# Minibinder variants against a Nocardia MmcQ/YjbR family DNA-binding protein

Target sequence: MTATGDDVRSYALALPATTEEFAWGMPIFKVERRLFLTLPEDETSMAVRCPVVDRDELVQAEPDKFWIAGHEANNPWVRVRLAALDDLAEMRDIVLDSWRLAAPASLVADTVEAS

Starting minibinder: SSSLKTEAEKEEVLLDAMNYMKADMKYFEDLMKKGKGKKPTKKKTKQMVDGVKSEKKEMEEIAAEMKKPPKEVLEFIKEMQKFIKKYQ

Modelled complex:
């Protein structure tokens, strides 16, 4: 099942302390004021946080799924082509990893302790 | 309200925002240079300026909550204002 922008939005907003804003002409998503996900205008792709070493490996291994935007060449972000993902579970894993990279440590600790 | 609890967590958010905003603003400035590829449209320029305004406001709000906001962030906020004035 191919992930859509609506699938991404629905999953992201279910993550703790995640809000949607409109900026840069597109939906952007923050956890506690820290940007971790954007959905460009056509919502056929998303941008997520990804360490540079891991990003470079992903782009090399799966260039149909992942690429690097010009302005992000030296920043730990990767672009993801949604239609190329294997299933919704892959989309959710990618989004969750980005959320974890952005979420403050106190939020992660508070969320675990509150359960 | 925010669940940001420590000065270290607030600093991390500010430095993160500063880093990606520096990259975005530099890329935009490079595109505006003569002969450096396709210039942004008026629509894209407005979107960029609105995005910088949005991030500047967020960074200012977090900095105002801190006892000792990083000096490099405060200097960058001034650069964001210069960018806004230049392209608005």
């Amino acid at each position: 099942m191919t992930a859509t922008g609506d699938d991404v939005r629905s999953y992201a907003l279910a993550l703790p302390a995640t809000t949607e804003e409109f900026a840069w002409g597109m939906p952007i998503f923050k956890v506690e004021r820290r940007l971790f996900l954007t959905l460009p205008e056509d919502e056929t792709s998303m941008a997520v946080r990804c360490p540079v070493v891991d990003r470079d490996e992903l782009v090399q291994a799966e260039p149909d799924k992942f690429w690097i935007a010009g302005h992000e060449a030296n920043n730990p972000w990767v672009r993801v082509r949604l239609a190329a993902l294997d299933d919704l579970a892959e989309m959710r894993d990618i989004v969750l990893d980005s959320w974890r990279l952005a979420a403050p440590a106190s939020l992660v600790a508070d969320t675990v302790e509150a359960s | 309200s925010s669940s940001l609890k420590t000065e270290a967590e607030k600093e991390e958010v500010l430095l993160d925002a500063m880093n990606y905003m520096k990259a975005d603003m530099k890329y935009f400035e490079d595109l505006m240079k003569k002969g450096k590829g396709k210039k942004p449209t008026k629509k894209k320029t407005k979107q960029m300026v609105d995005g910088v305004k949005s991030e500047k406001k967020e960074m200012e709000e977090i900095a105002a909550e801190m006892k000792k906001p990083p000096k490099e962030v405060l200097e960058f906020i001034k650069e964001m204002q210069k960018f806004i004035k230049k392209y608005q």

All structures and binding effects described here were computed, and none was measured.

## A23->S/Q47->N

The predicted effect of A23->S/Q47->N, judged against the starting design, was an improvement. In the binder's first helix, alanine 23 had only grazed target H71 and N75, whereas serine hydrogen-bonded to N75 and the H71 backbone. In the second helix, the shorter N47 still packed against target W24 and G25. The new hydroxyl plausibly helped, though neither change was tested alone. This variant became the parent sequence.

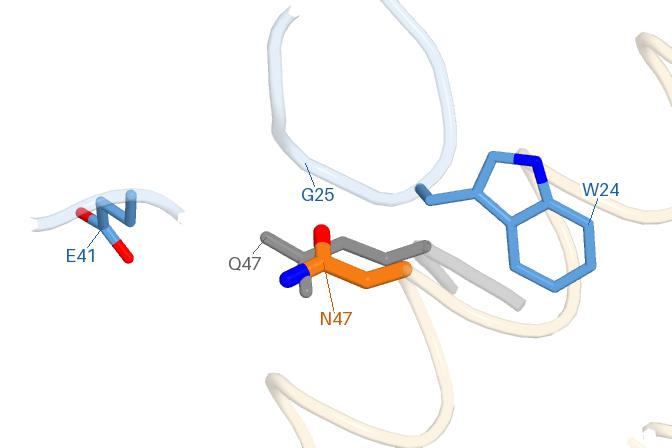
Q47->N near target W24, G25 and E41, with the old side chain gray, the new one orange and target residues blue. Only one of the repeated predictions is pictured each time, with dashes for its possible hydrogen bonds; the text goes by what most predictions agree on, which may be fewer bonds.

## Y27->T/E55->Q/I62->Q

Predicted binding after Y27->T/E55->Q/I62->Q was reduced. T27 reached target H71 but no longer G70. Q55 traded a salt bridge with target K30 for a hydrogen bond and packed on target W24, while Q62 largely gave up isoleucine's packing against target R33. Binder E58 also lost its K30 salt bridge, so weaker charge pairing and packing may both have contributed.

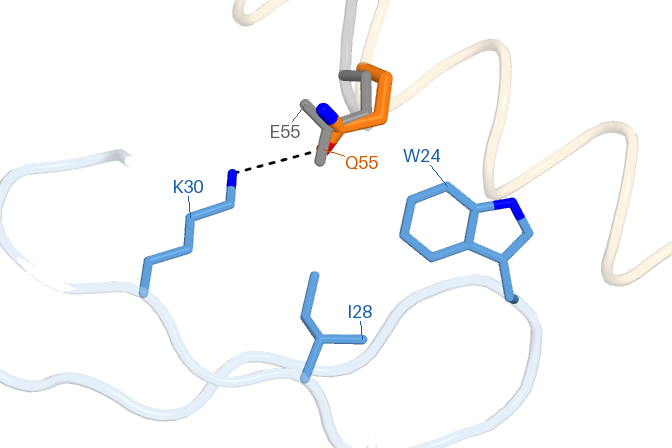
E55->Q beside target W24, I28 and K30.

## N47->K/M48->F

According to the prediction, N47->K/M48->F made the binder worse at holding the target. K47 formed a salt bridge with target E41 but left target W24, on which F48 packed as methionine had. Binder K43 lost its own bridge to E41, suggesting that the new lysine merely replaced an existing partner. The bridge from binder E58 to target K30 also disappeared.

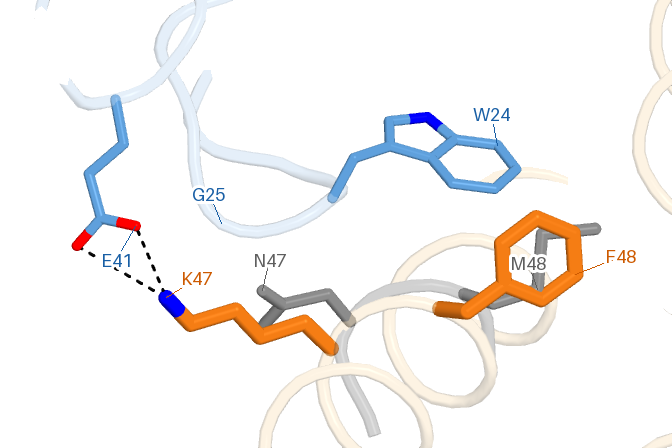
N47->K/M48->F near target W24, G25 and E41.

## K43->G/N47->G/E65->D

The modelled effect of K43->G/N47->G/E65->D was a large reduction in binding. G43 could not pair with target E41, G47 kept only a faint contact with target W24, and the shorter D65 lost the salt bridge to target R33. Two glycines may also have destabilized the second helix.

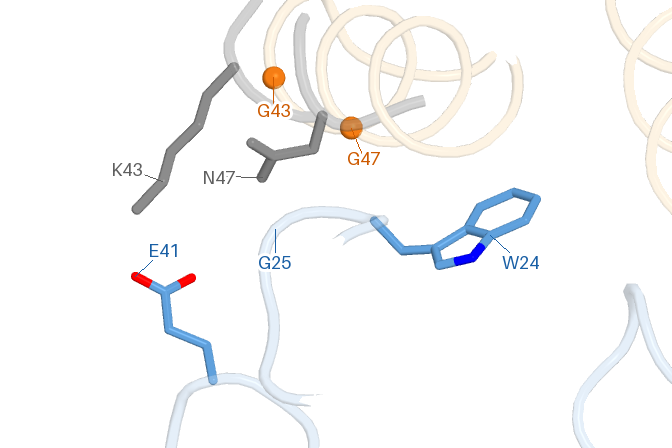
N47->G and K43->G near target W24, G25 and E41.

## S23->G/D24->E/N47->Q

Binding after S23->G/D24->E/N47->Q was predicted to fall. Glycine removed the hydrogen bonds from binder position 23 to target H71 and N75. E24 packed more closely on target W24, and Q47 kept the same partners as asparagine. The missing hydroxyl was a plausible cost, as were lost salt bridges to target E41 and K30.

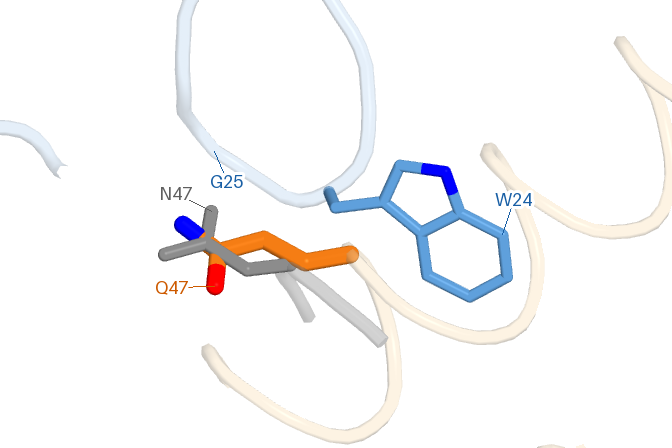
N47->Q beside target W24 and G25.

## V13->F/E58->Q

In the model, V13->F/E58->Q made the binder much worse at holding the target. F13, in the first helix, packed on target R34 as well as R33. Q58 hydrogen-bonded to target K30 and the R33 backbone, but lacked glutamate's salt bridges to both residues. This basic patch probably preferred an acid, although the bulky phenylalanine could also have been responsible.

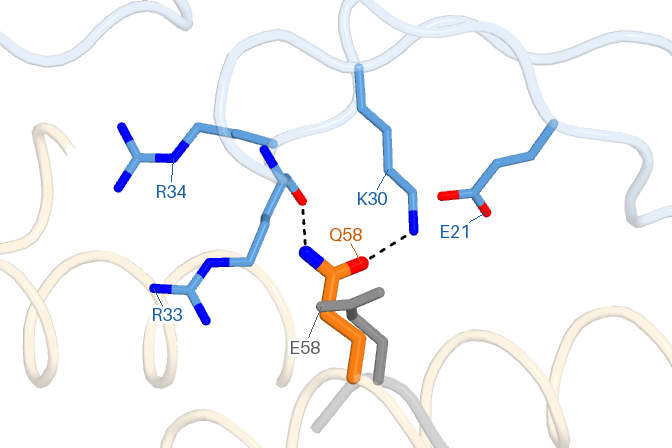
E58->Q among target E21, K30, R33 and R34.

## K5->L/S54->K

The computed effect of K5->L/S54->K was neutral. In the N-terminal loop, L5 found target E32 and P104, where lysine had made no lasting contact. K54 reached further than serine, packing on target E21 and A23 and forming a salt bridge with E21. These gains may have been offset by the loss of bridges from binder E12 to target R34 and binder E58 to target R33. The parent sequence was retained.

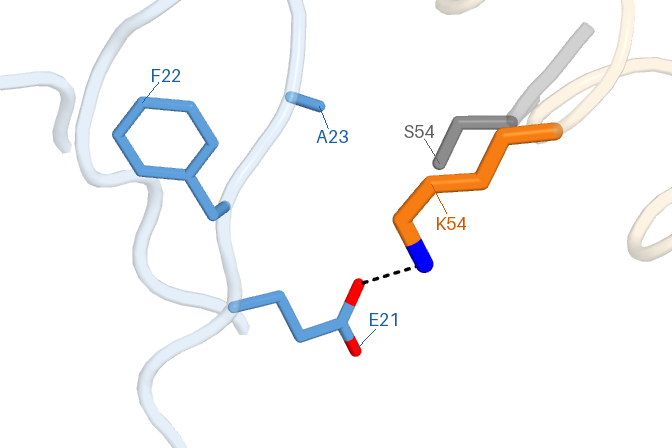
S54->K beside target E21, F22 and A23.

## S54->K/E55->I/E58->D

Predicted binding after S54->K/E55->I/E58->D was improved. K54 again paired with target E21, despite lying near the like-charged target K30. I55 gave up a salt bridge to K30 for hydrophobic packing on target W24, while D58 kept the K30 bridge and released target R33. Elsewhere, binder Y20 shifted from target L35 to W24 and hydrogen-bonded to target H71 and E72.

Since K54 had already appeared in a neutral variant, the gain may have depended on the combination: a base for E21, an acid for K30 and a nonpolar side chain for W24. This variant became the parent sequence.

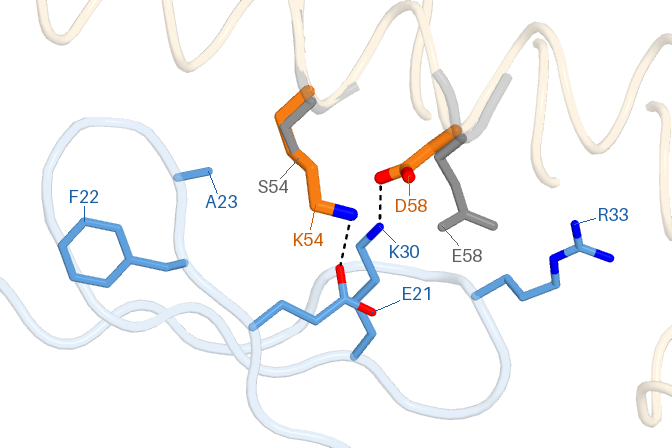
E58->D and S54->K near target E21, F22, A23, K30 and R33.

## S23->A/D24->E/N47->Q

According to the prediction, S23->A/D24->E/N47->Q left the binder far worse at holding the target. Binder A23 could not hydrogen-bond to target N75. E24 lost aspartate's hydrogen bond to target W24 and sat near the like-charged target E72, while Q47 no longer packed on target G25. Binder Y20 also lost its hydrogen bonds, suggesting that these neighbouring polar contacts depended on one another.

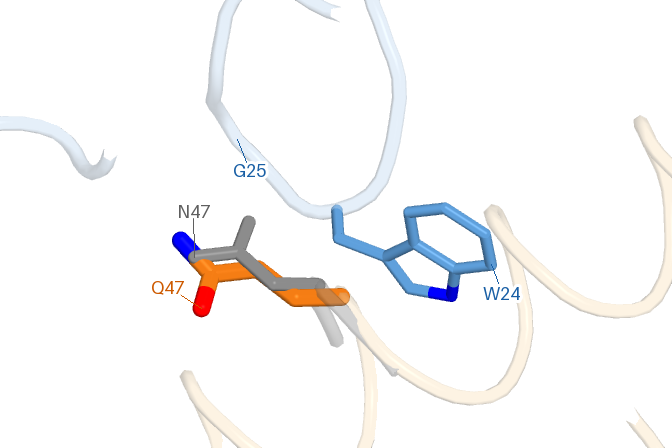
N47->Q near target W24 and G25.

## S3->R/Y20->R/I62->Y

The predicted effect of S3->R/Y20->R/I62->Y was a severe reduction in binding. The variant could not be placed reliably on the target, so its contacts were unknown. In the parent sequence, S3 had hydrogen-bonded to target E32, I62 had rested on target R33, and Y20 had packed among target W24, E72 and W77. Arginine may have been a poor substitute for a ring in that aromatic setting.

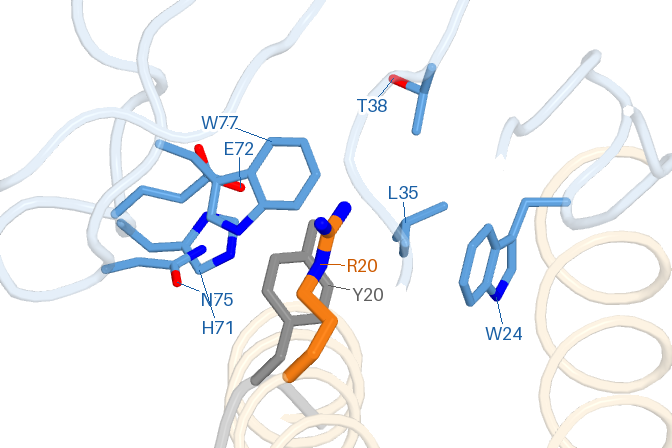
Y20->R with target W24, L35, T38, H71, E72, N75 and W77.

## G51->F/K54->E/E65->Q

Modelled binding after G51->F/K54->E/E65->Q dropped sharply, and no trustworthy pose emerged. Binder G51 had lain against the edge of target A23 and W24, perhaps leaving no room for a ring. E54 put an acid where lysine had paired with target E21, and Q65 removed the charge that had paired with target R33. Any of these could have been costly.

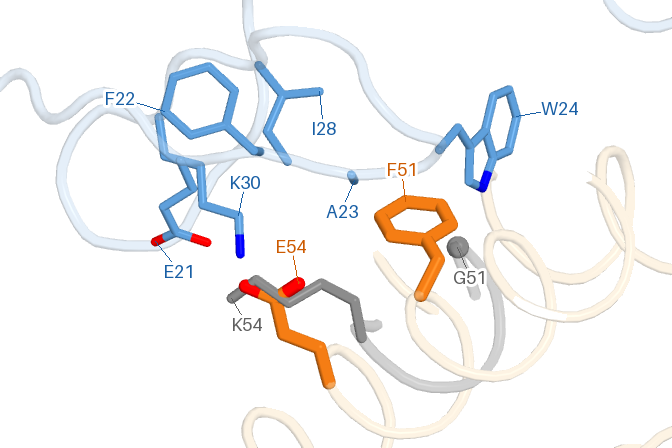
K54->E and G51->F near target E21, F22, A23, W24, I28 and K30.

## Y20->H/K43->E/E65->D

In the prediction, Y20->H/K43->E/E65->D made the binder much worse at holding the target. The smaller H20 packed only on target W77, losing tyrosine's contacts with target W24, H71 and E72. E43 and D65 lost the salt bridges to target E41 and R33, respectively. Binder E61 picked up R33, apparently without making up the difference.

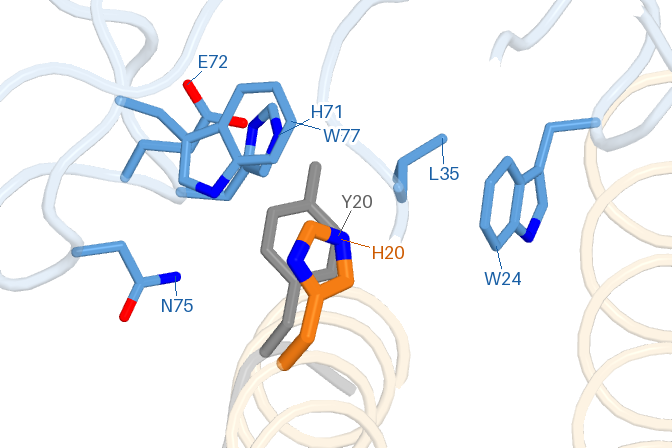
Y20->H among target W24, L35, H71, E72, N75 and W77.

## D24->L/K36->G

The computed effect of D24->L/K36->G was a large reduction in binding. L24 packed on target W24 and H71 but could not keep aspartate's hydrogen bond to W24, and binder Y20 stopped packing on that tryptophan. Loop position 36 had no stable target contact before or after. The polar bond seemed the likelier loss, although glycine could have loosened the binder's loop.

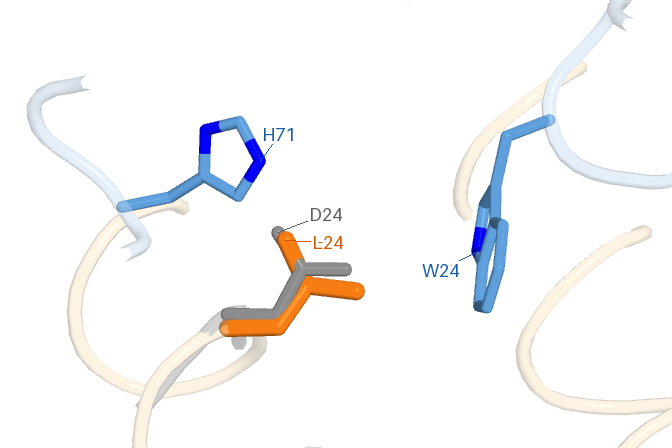
D24->L beside target W24 and H71.

## Y27->W/M48->S/I62->R

Predicted binding after Y27->W/M48->S/I62->R was greatly reduced, with no reliable placement on the target. Y27 had packed on target G70 and H71, whereas M48 had only brushed target W24. Tryptophan may have been too large for its site, and R62 would have put a positive charge where isoleucine had met target R33.

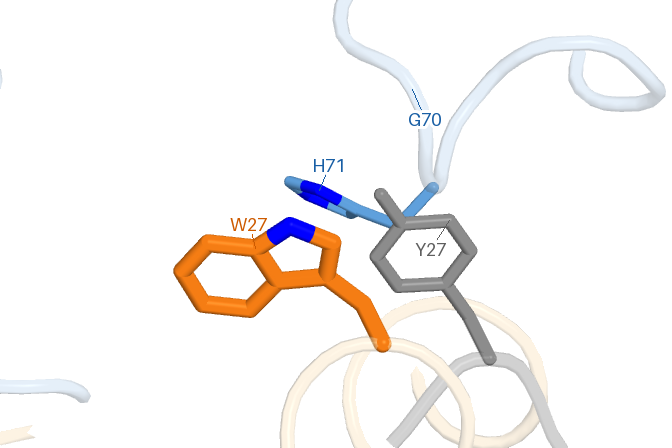
Y27->W near target G70 and H71.

## L4->F/N19->T/I62->K

According to the model, L4->F/N19->T/I62->K made the binder far worse at holding the target, and the pose was again uncertain. L4 and I62 had both packed against target R33, while N19 had scarcely reached target N75. Repulsion between K62 and R33 was plausible, as was a poor fit for the other new side chains.

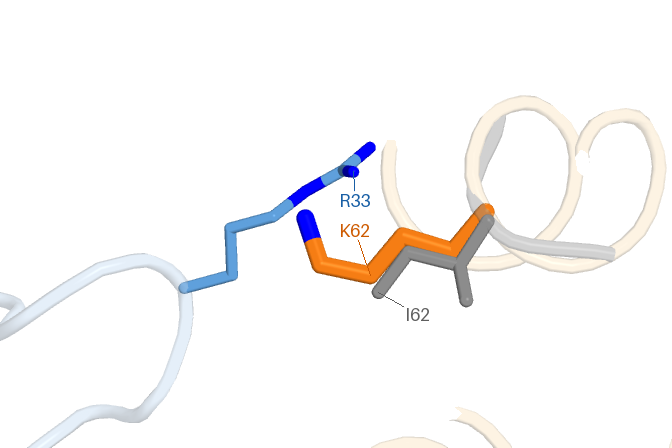
I62->K beside target R33, with the variant laid onto the earlier design's pose.

## S3->L/Y27->L/M48->S

The predicted effect of S3->L/Y27->L/M48->S was neutral. L3 lost serine's side-chain hydrogen bond to target E32, but kept the backbone bond and added packing on target P104. L27 moved from target G70 and H71 to A69, and position 48 remained marginal. Binder Y20 lost its hydrogen bonds and returned to target L35, so different packing may have compensated. The parent sequence was retained.

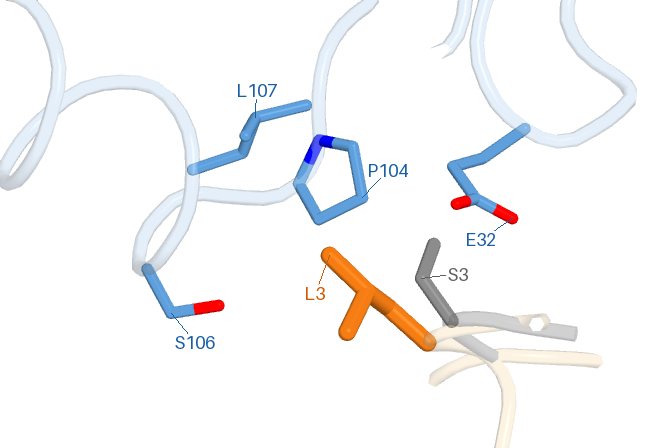
S3->L near target E32, P104, S106 and L107.

## The best design and what the target favors

The best design carried A23->S/Q47->N/S54->K/E55->I/E58->D. It was predicted to bind far better than the starting design, with a confidently modelled interface.

Its sequence: SSSLKTEAEKEEVLLDAMNYMKSDMKYFEDLMKKGKGKKPTKKKTKNMVDGVKKIKKDMEEIAAEMKKPPKEVLEFIKEMQKFIKKYQ

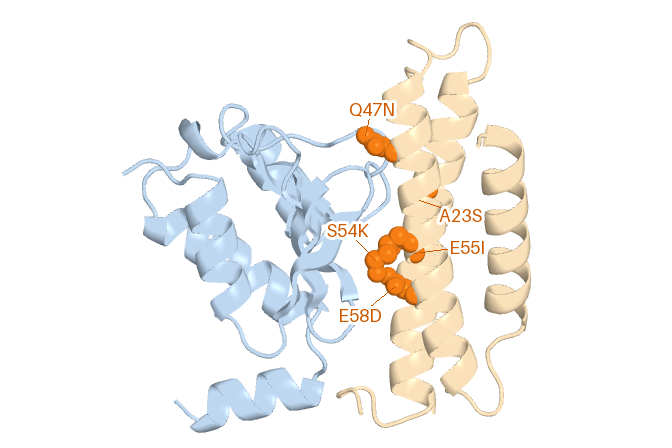
The whole final complex, with the target pale blue, the binder pale orange and side chains that differ from the start shown as orange spheres.

The predictions favored surrounding target W24 with binder Y20, M21, N47 and I55, plus a hydrogen bond from D24. Tyrosine suited position 20, where it also reached target W77, though its hydrogen bonds could be lost in an otherwise compensated variant. Short polar side chains suited positions 23, 24 and 47, with S23 bonding to target N75.

Around this centre, the predictions favored complementary charges. Binder E12 and D16 met target R34, D16 also met R49, D58 met K30 and E65 met R33, while binder K43 and K54 paired with target E41 and E21. Isoleucine at binder position 62 packed on R33, and every variant that replaced it fared worse. Binder positions 3, 27 and 48 tolerated at least one joint substitution.

Since changes always came in groups, the cautions remain inferences. The predictions argued against removing or reversing those paired charges, shortening binder E65, placing a base at 62, putting bulk at 51, and replacing S23 or D24 with nonpolar residues.